User: Which surface of the target does this antibody Fv cover? The target is the biotin carboxyl carrier protein subunit of acetyl-CoA carboxylase from Gammaproteobacteria.

Target: MPREIRSVVTGTVYQIEVAAGEQVKLGADLIILESMKMEIPIVAETDGTVIEVYCNEGDSVIEGQVLLMVDPD

Starting design: VH: EVQLVQSGAEVKKPGASVKVSCKASGYKFTIYSIHWVRQAPGQGLEWIGGIFVRTNETIYRRKFQGRVTMTADTSTSTVYMELSSLRSEDTAVYYCARLRGGSFSYWGQGTLVTVSS VL: DVQVTQSPSSLSASVGDRVTITCRSSQSANADILLNSLSWYLHKPGKAPQLLIYEASNRASGVPDRFSGSGSGTDFTLTISSLQPEDFATYYCMQKLNLIATFGQGTKVEIK

Expert: It covers a patch of strands and loops where nonpolar residues, including Ile16, Ala20 and Val53, lie among the acidic Glu4, Glu22, Glu52 and Glu57. All structures and binding outcomes here come from computation, not measurement.

Binder residues carry H: for the heavy chain or L: for the light, and target residues have no prefix. Numbering is sequential along each chain.

User: What happens with isoleucine in place of L:Leu35, in CDR-L1?

Expert: The variant ranks higher and becomes the working design. Leucine rests against Pro2 and Met69, whereas isoleucine meets Glu4, Tyr54 and Val66. Both it and L:Leu34 form backbone hydrogen bonds to Glu4, while L:Ile33 takes over Pro2. Branching closer to the backbone may settle the loop into a better arrangement.

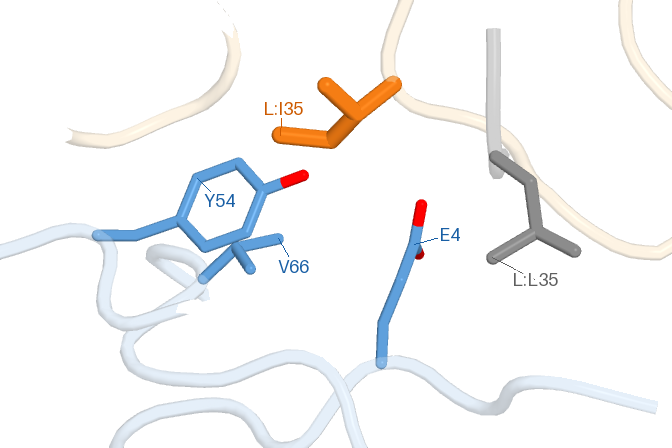
Isoleucine (orange) in place of L:Leu35 (gray, overlaid on the new pose), with the target's Glu4, Tyr54 and Val66 in blue. Only one of the repeated predictions is pictured each time, with dashes for its possible hydrogen bonds; the discussion ignores those that don't recur across predictions.

User: And arginine in place of H:Tyr32, with leucine in place of L:Ile35?

Expert: Computed binding goes down sharply. In CDR-H1, the tyrosine lies against Val53 and hydrogen-bonds to Asn56 and the Cys55 backbone. The variant has no reliable placement on the target. Losing the ring may matter, but this trial also undoes the isoleucine edit, so neither change can take the blame alone.

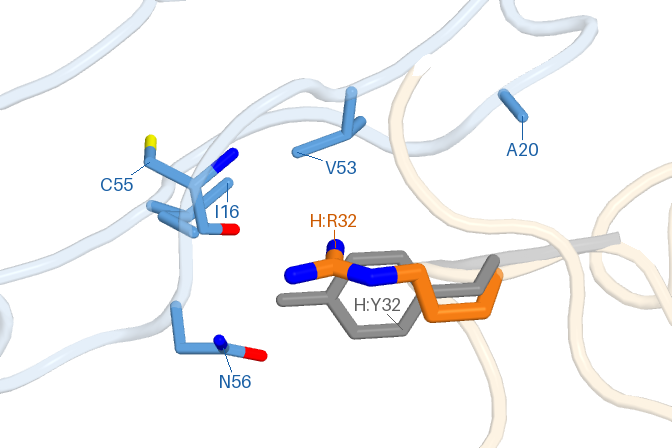
Arginine in place of H:Tyr32, overlaid on the earlier pose near Val53, Cys55 and Asn56.

User: What about tyrosine in place of H:Phe52, in CDR-H2?

Expert: It is predicted to bind far worse. Phenylalanine sits against Ala20 and Gly21, and with tyrosine the binding arrangement becomes uncertain. Such small residues let a ring approach the target's backbone closely, perhaps leaving no room for a hydroxyl.

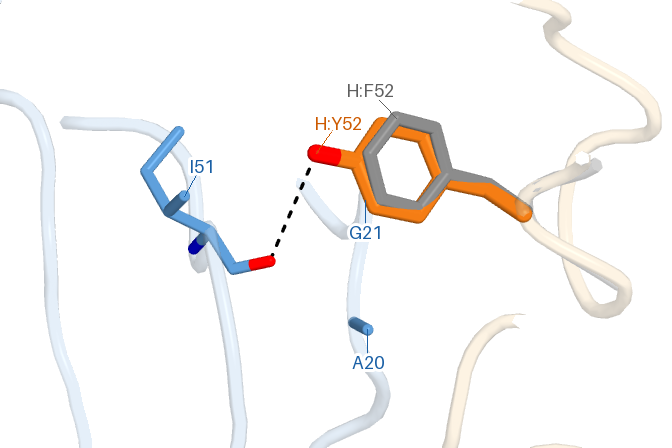
Tyrosine in place of H:Phe52, with Ala20, Gly21 and Ile51.

User: How does tryptophan in place of H:Gly101 fare?

Expert: It ranks far lower. This CDR-H3 glycine uses its backbone to hydrogen-bond with Glu52 and the Val53 backbone. The variant yields no dependable complex, plausibly because a bulky side chain prevents that close approach.

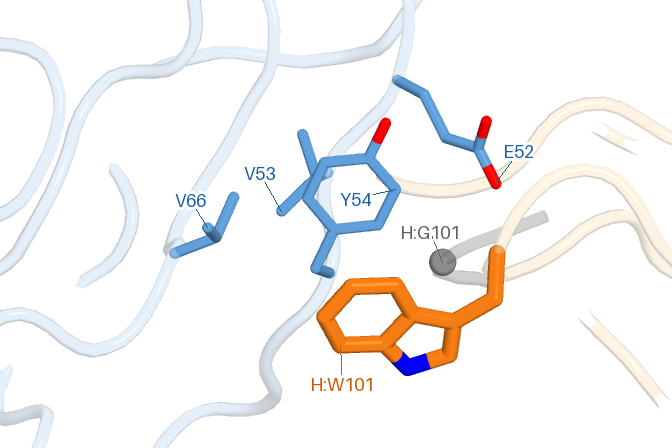
Tryptophan in place of H:Gly101, with Glu52, Val53, Tyr54 and Val66.

User: And histidine in place of H:Gly101?

Expert: This is expected to reduce affinity greatly. Histidine keeps the Glu52 bond and touches Tyr54, but the backbone pairing with Val53 disappears, as do both CDR-L1 bonds to Glu4. H:Arg100 gains a bond to Glu52 and a salt bridge with Asp59, apparently too little to compensate.

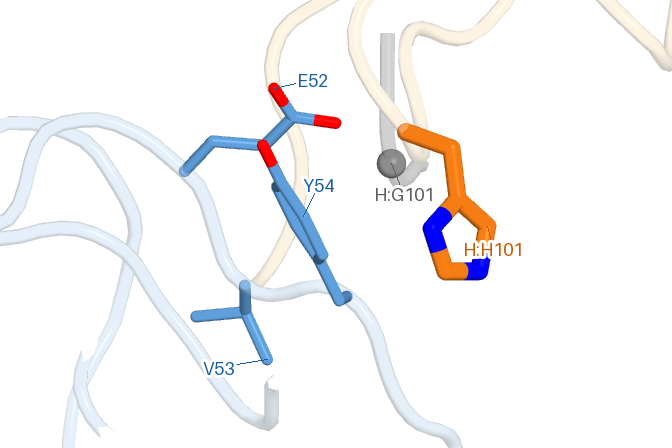
Histidine in place of H:Gly101, with Glu52, Val53 and Tyr54.

User: What does histidine in place of H:Arg98 do, in CDR-H3?

Expert: Computed binding goes down. Arginine hydrogen-bonds to Asn56, while histidine, probably too short to reach, makes no lasting contact. H:Arg100 also loses its bond to the Tyr54 backbone, and L:Ile33 leaves Pro2.

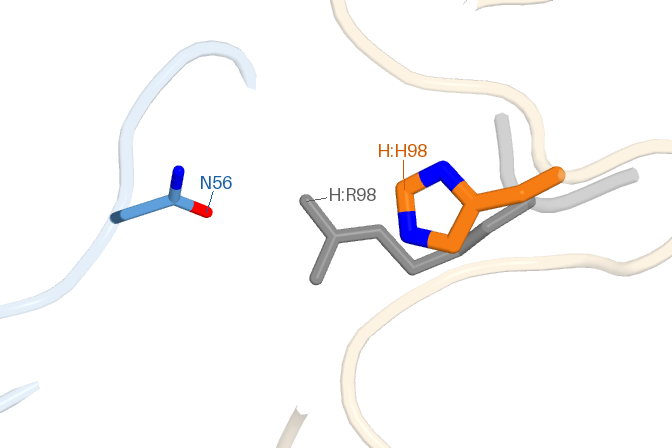
Histidine in place of H:Arg98, with Asn56.

User: What about arginine in place of H:Lys28, together with isoleucine in place of L:Ala29?

Expert: The pair is predicted to bind better, and both edits join the working design. In CDR-H1, arginine keeps lysine's packing and salt bridge with Glu57 and adds a hydrogen bond to the Ile16 backbone. Its branched tip can serve two partners at once. Neither residue at the CDR-L1 position holds a steady contact, though this trial cannot separate the two edits.

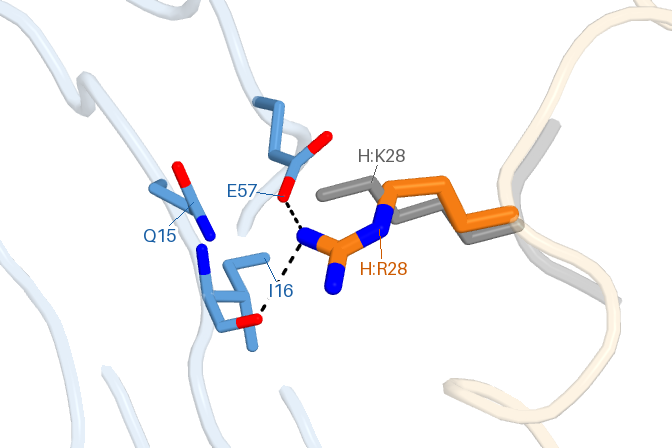
Arginine in place of H:Lys28, with Gln15, Ile16 and Glu57.

User: And tyrosine in place of H:Ile31, with phenylalanine in place of L:Lys96?

Expert: That combination ranks far lower. The CDR-H1 isoleucine nestles against Ile16 and Val53 and pairs its backbone with that of Ala20, while the CDR-L3 lysine forms a salt bridge with Glu52. The variant cannot be placed with confidence. Crowding by the tyrosine, loss of the charge, or both could be responsible.

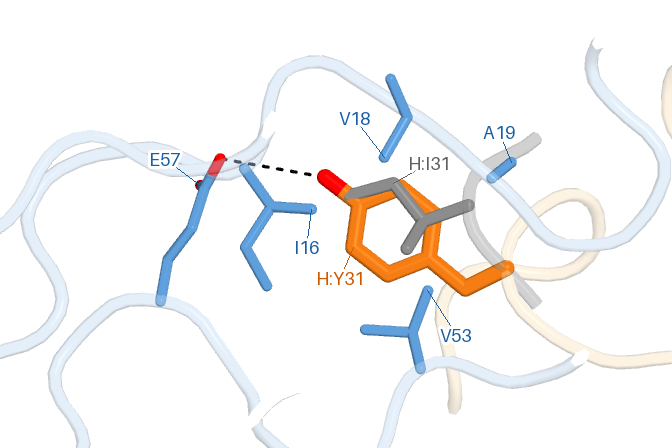
Tyrosine in place of H:Ile31, with Ile16, Val18, Ala19 and Val53.

User: How about lysine in place of H:Arg54, in CDR-H2?

Expert: Computed binding is about the same, and the working design keeps arginine. Either residue touches Ala19 and forms a salt bridge with Glu22, suggesting that a long, positive side chain is enough here.

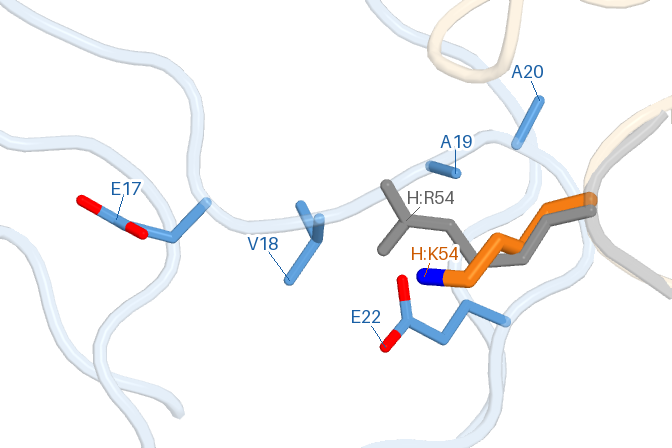
Lysine in place of H:Arg54, with Ala19, Ala20 and Glu22.

User: What comes of tyrosine in place of L:Leu34?

Expert: It is expected to reduce affinity. Tyrosine reaches Pro2 and Met69 but gives up leucine's backbone bond to Glu4. Next door, L:Ile35 loses its own Glu4 bond and its contact with Val66. Accommodating the ring seems to pull CDR-L1 out of position.

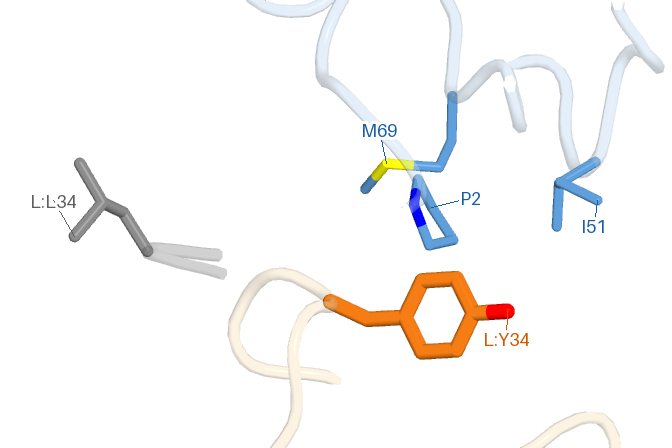
Tyrosine in place of L:Leu34, with the old binder overlaid on the new pose near Pro2, Ile51 and Met69.

User: And leucine in place of H:Arg98?

Expert: The design ranks lower. Leucine's side chain cannot hydrogen-bond to Asn56 and finds no stable partner. H:Arg100 shifts from Tyr54 and Cys55 to Asn56, and L:Leu99 picks up Ile51. Taken with the histidine result, this suggests that the position needs arginine's reach and polar tip.

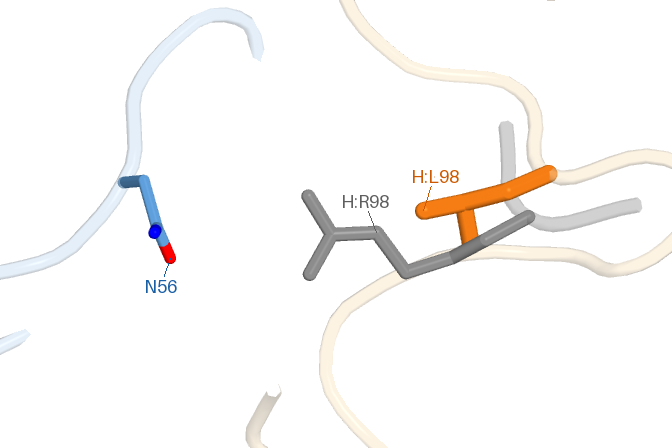
Leucine in place of H:Arg98, with Asn56.

User: What happens with aspartate in place of H:Thr55, in CDR-H2?

Expert: Computed binding goes down steeply. Threonine only grazes Gly21 and Glu22, yet with aspartate no convincing complex emerges. A likely reason is repulsion between the new negative charge and Glu22.

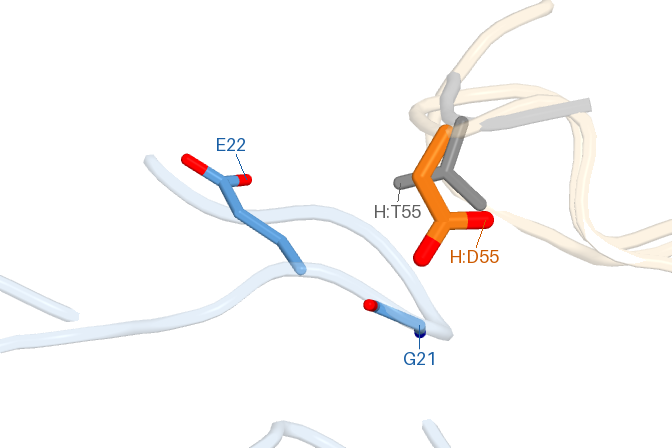
Aspartate in place of H:Thr55, overlaid on the earlier pose near Gly21 and Glu22.

User: And methionine in place of L:Ile35?

Expert: It is predicted to bind worse. Isoleucine's contacts with Tyr54 and Val66 vanish, along with both CDR-L1 backbone bonds to Glu4, and methionine makes no persistent contact instead. Like leucine, it lacks a branch next to the backbone, so shape appears to matter beyond being nonpolar.

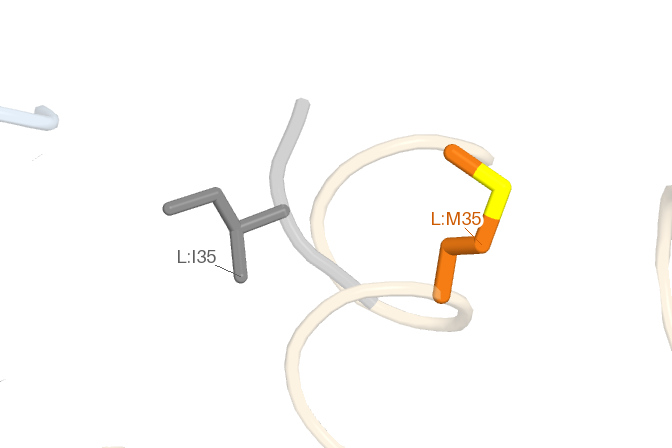
Methionine in place of L:Ile35, with the old binder overlaid on the new pose and no target residue near enough to draw.

User: What happens with tyrosine in place of H:Ile31 and valine in place of H:Gly101?

Expert: Computed binding goes down by a wide margin. The original residues supply backbone bonds to Ala20, Glu52 and Val53, plus packing against Ile16 and Val53, and the variant has no trustworthy placement. Both edits add bulk at close contacts, but their effects cannot be separated.

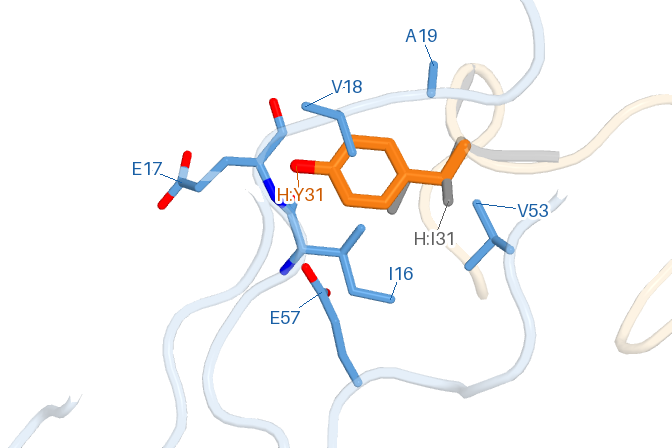
Tyrosine in place of H:Ile31, overlaid on the earlier pose near Ile16, Val18 and Val53.

User: What does lysine in place of H:Arg28 do?

Expert: This reversal ranks lower. The Glu57 contacts survive, but the hydrogen bond to the Ile16 backbone goes, which probably accounts for the drop. Because L:Ile29 stays, the trial isolates a predicted benefit from arginine, which the working design retains.

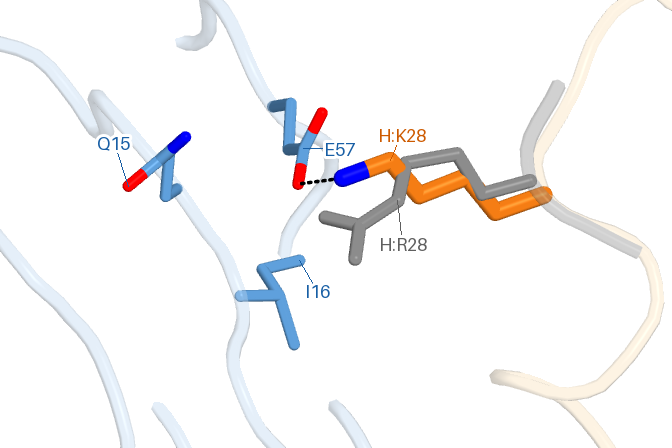
Lysine in place of H:Arg28, with Gln15, Ile16 and Glu57.

User: And threonine in place of H:Arg100, in CDR-H3?

Expert: It is expected to enhance affinity greatly and enters the working design. Arginine lies against Tyr54 and Cys55 and bonds to the Tyr54 backbone. Threonine merely brushes Val53 through Asn56, and H:Gly101 loses its Glu52 bond. These contacts do not explain the gain.

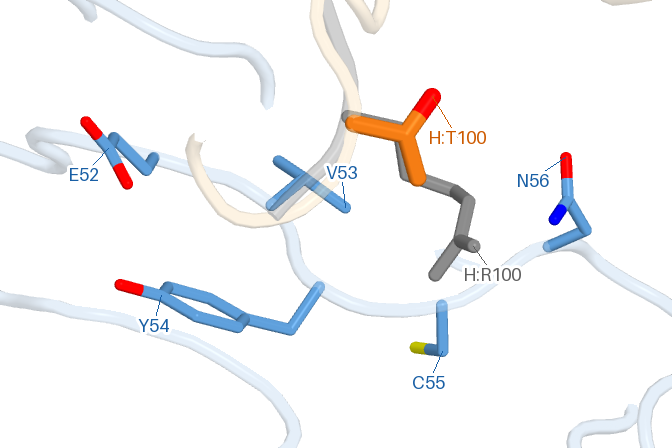
Threonine in place of H:Arg100, with Glu52, Val53, Tyr54, Cys55 and Asn56.

User: Which design ranks highest overall?

Expert: The one carrying H:Arg28, H:Thr100, L:Ile29 and L:Ile35, which ranks far above the start and has a confidently predicted interface: VH: EVQLVQSGAEVKKPGASVKVSCKASGYRFTIYSIHWVRQAPGQGLEWIGGIFVRTNETIYRRKFQGRVTMTADTSTSTVYMELSSLRSEDTAVYYCARLTGGSFSYWGQGTLVTVSS VL: DVQVTQSPSSLSASVGDRVTITCRSSQSINADILINSLSWYLHKPGKAPQLLIYEASNRASGVPDRFSGSGSGTDFTLTISSLQPEDFATYYCMQKLNLIATFGQGTKVEIK

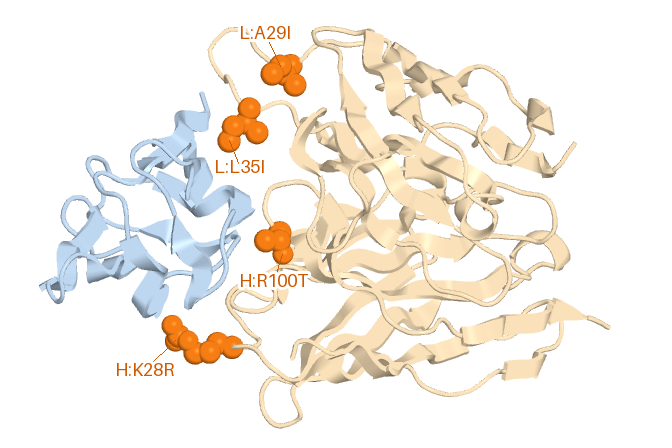
The whole complex, with the target pale blue, the binder pale orange and side chains that differ from the start as orange spheres.

User: What does this target want from a binder?

Expert: The predictions favor positive side chains facing its acids: H:Arg28 at Glu57, arginine or lysine at H:54 for Glu22, and L:Lys96 at Glu52. H:Arg98 reaches Asn56, while H:Ile31, H:Tyr32 and H:Phe52 provide close packing, although H:Ile31, H:Tyr32 and L:Lys96 are never changed alone. Backbone bonding appears best served by glycine at H:101, leucine at L:34 and isoleucine at L:35, and threonine is preferred to arginine at H:100. The predictions argue against bulk at H:101, a hydroxyl on the H:52 ring, shorter side chains at H:98 and negative charge beside Glu22.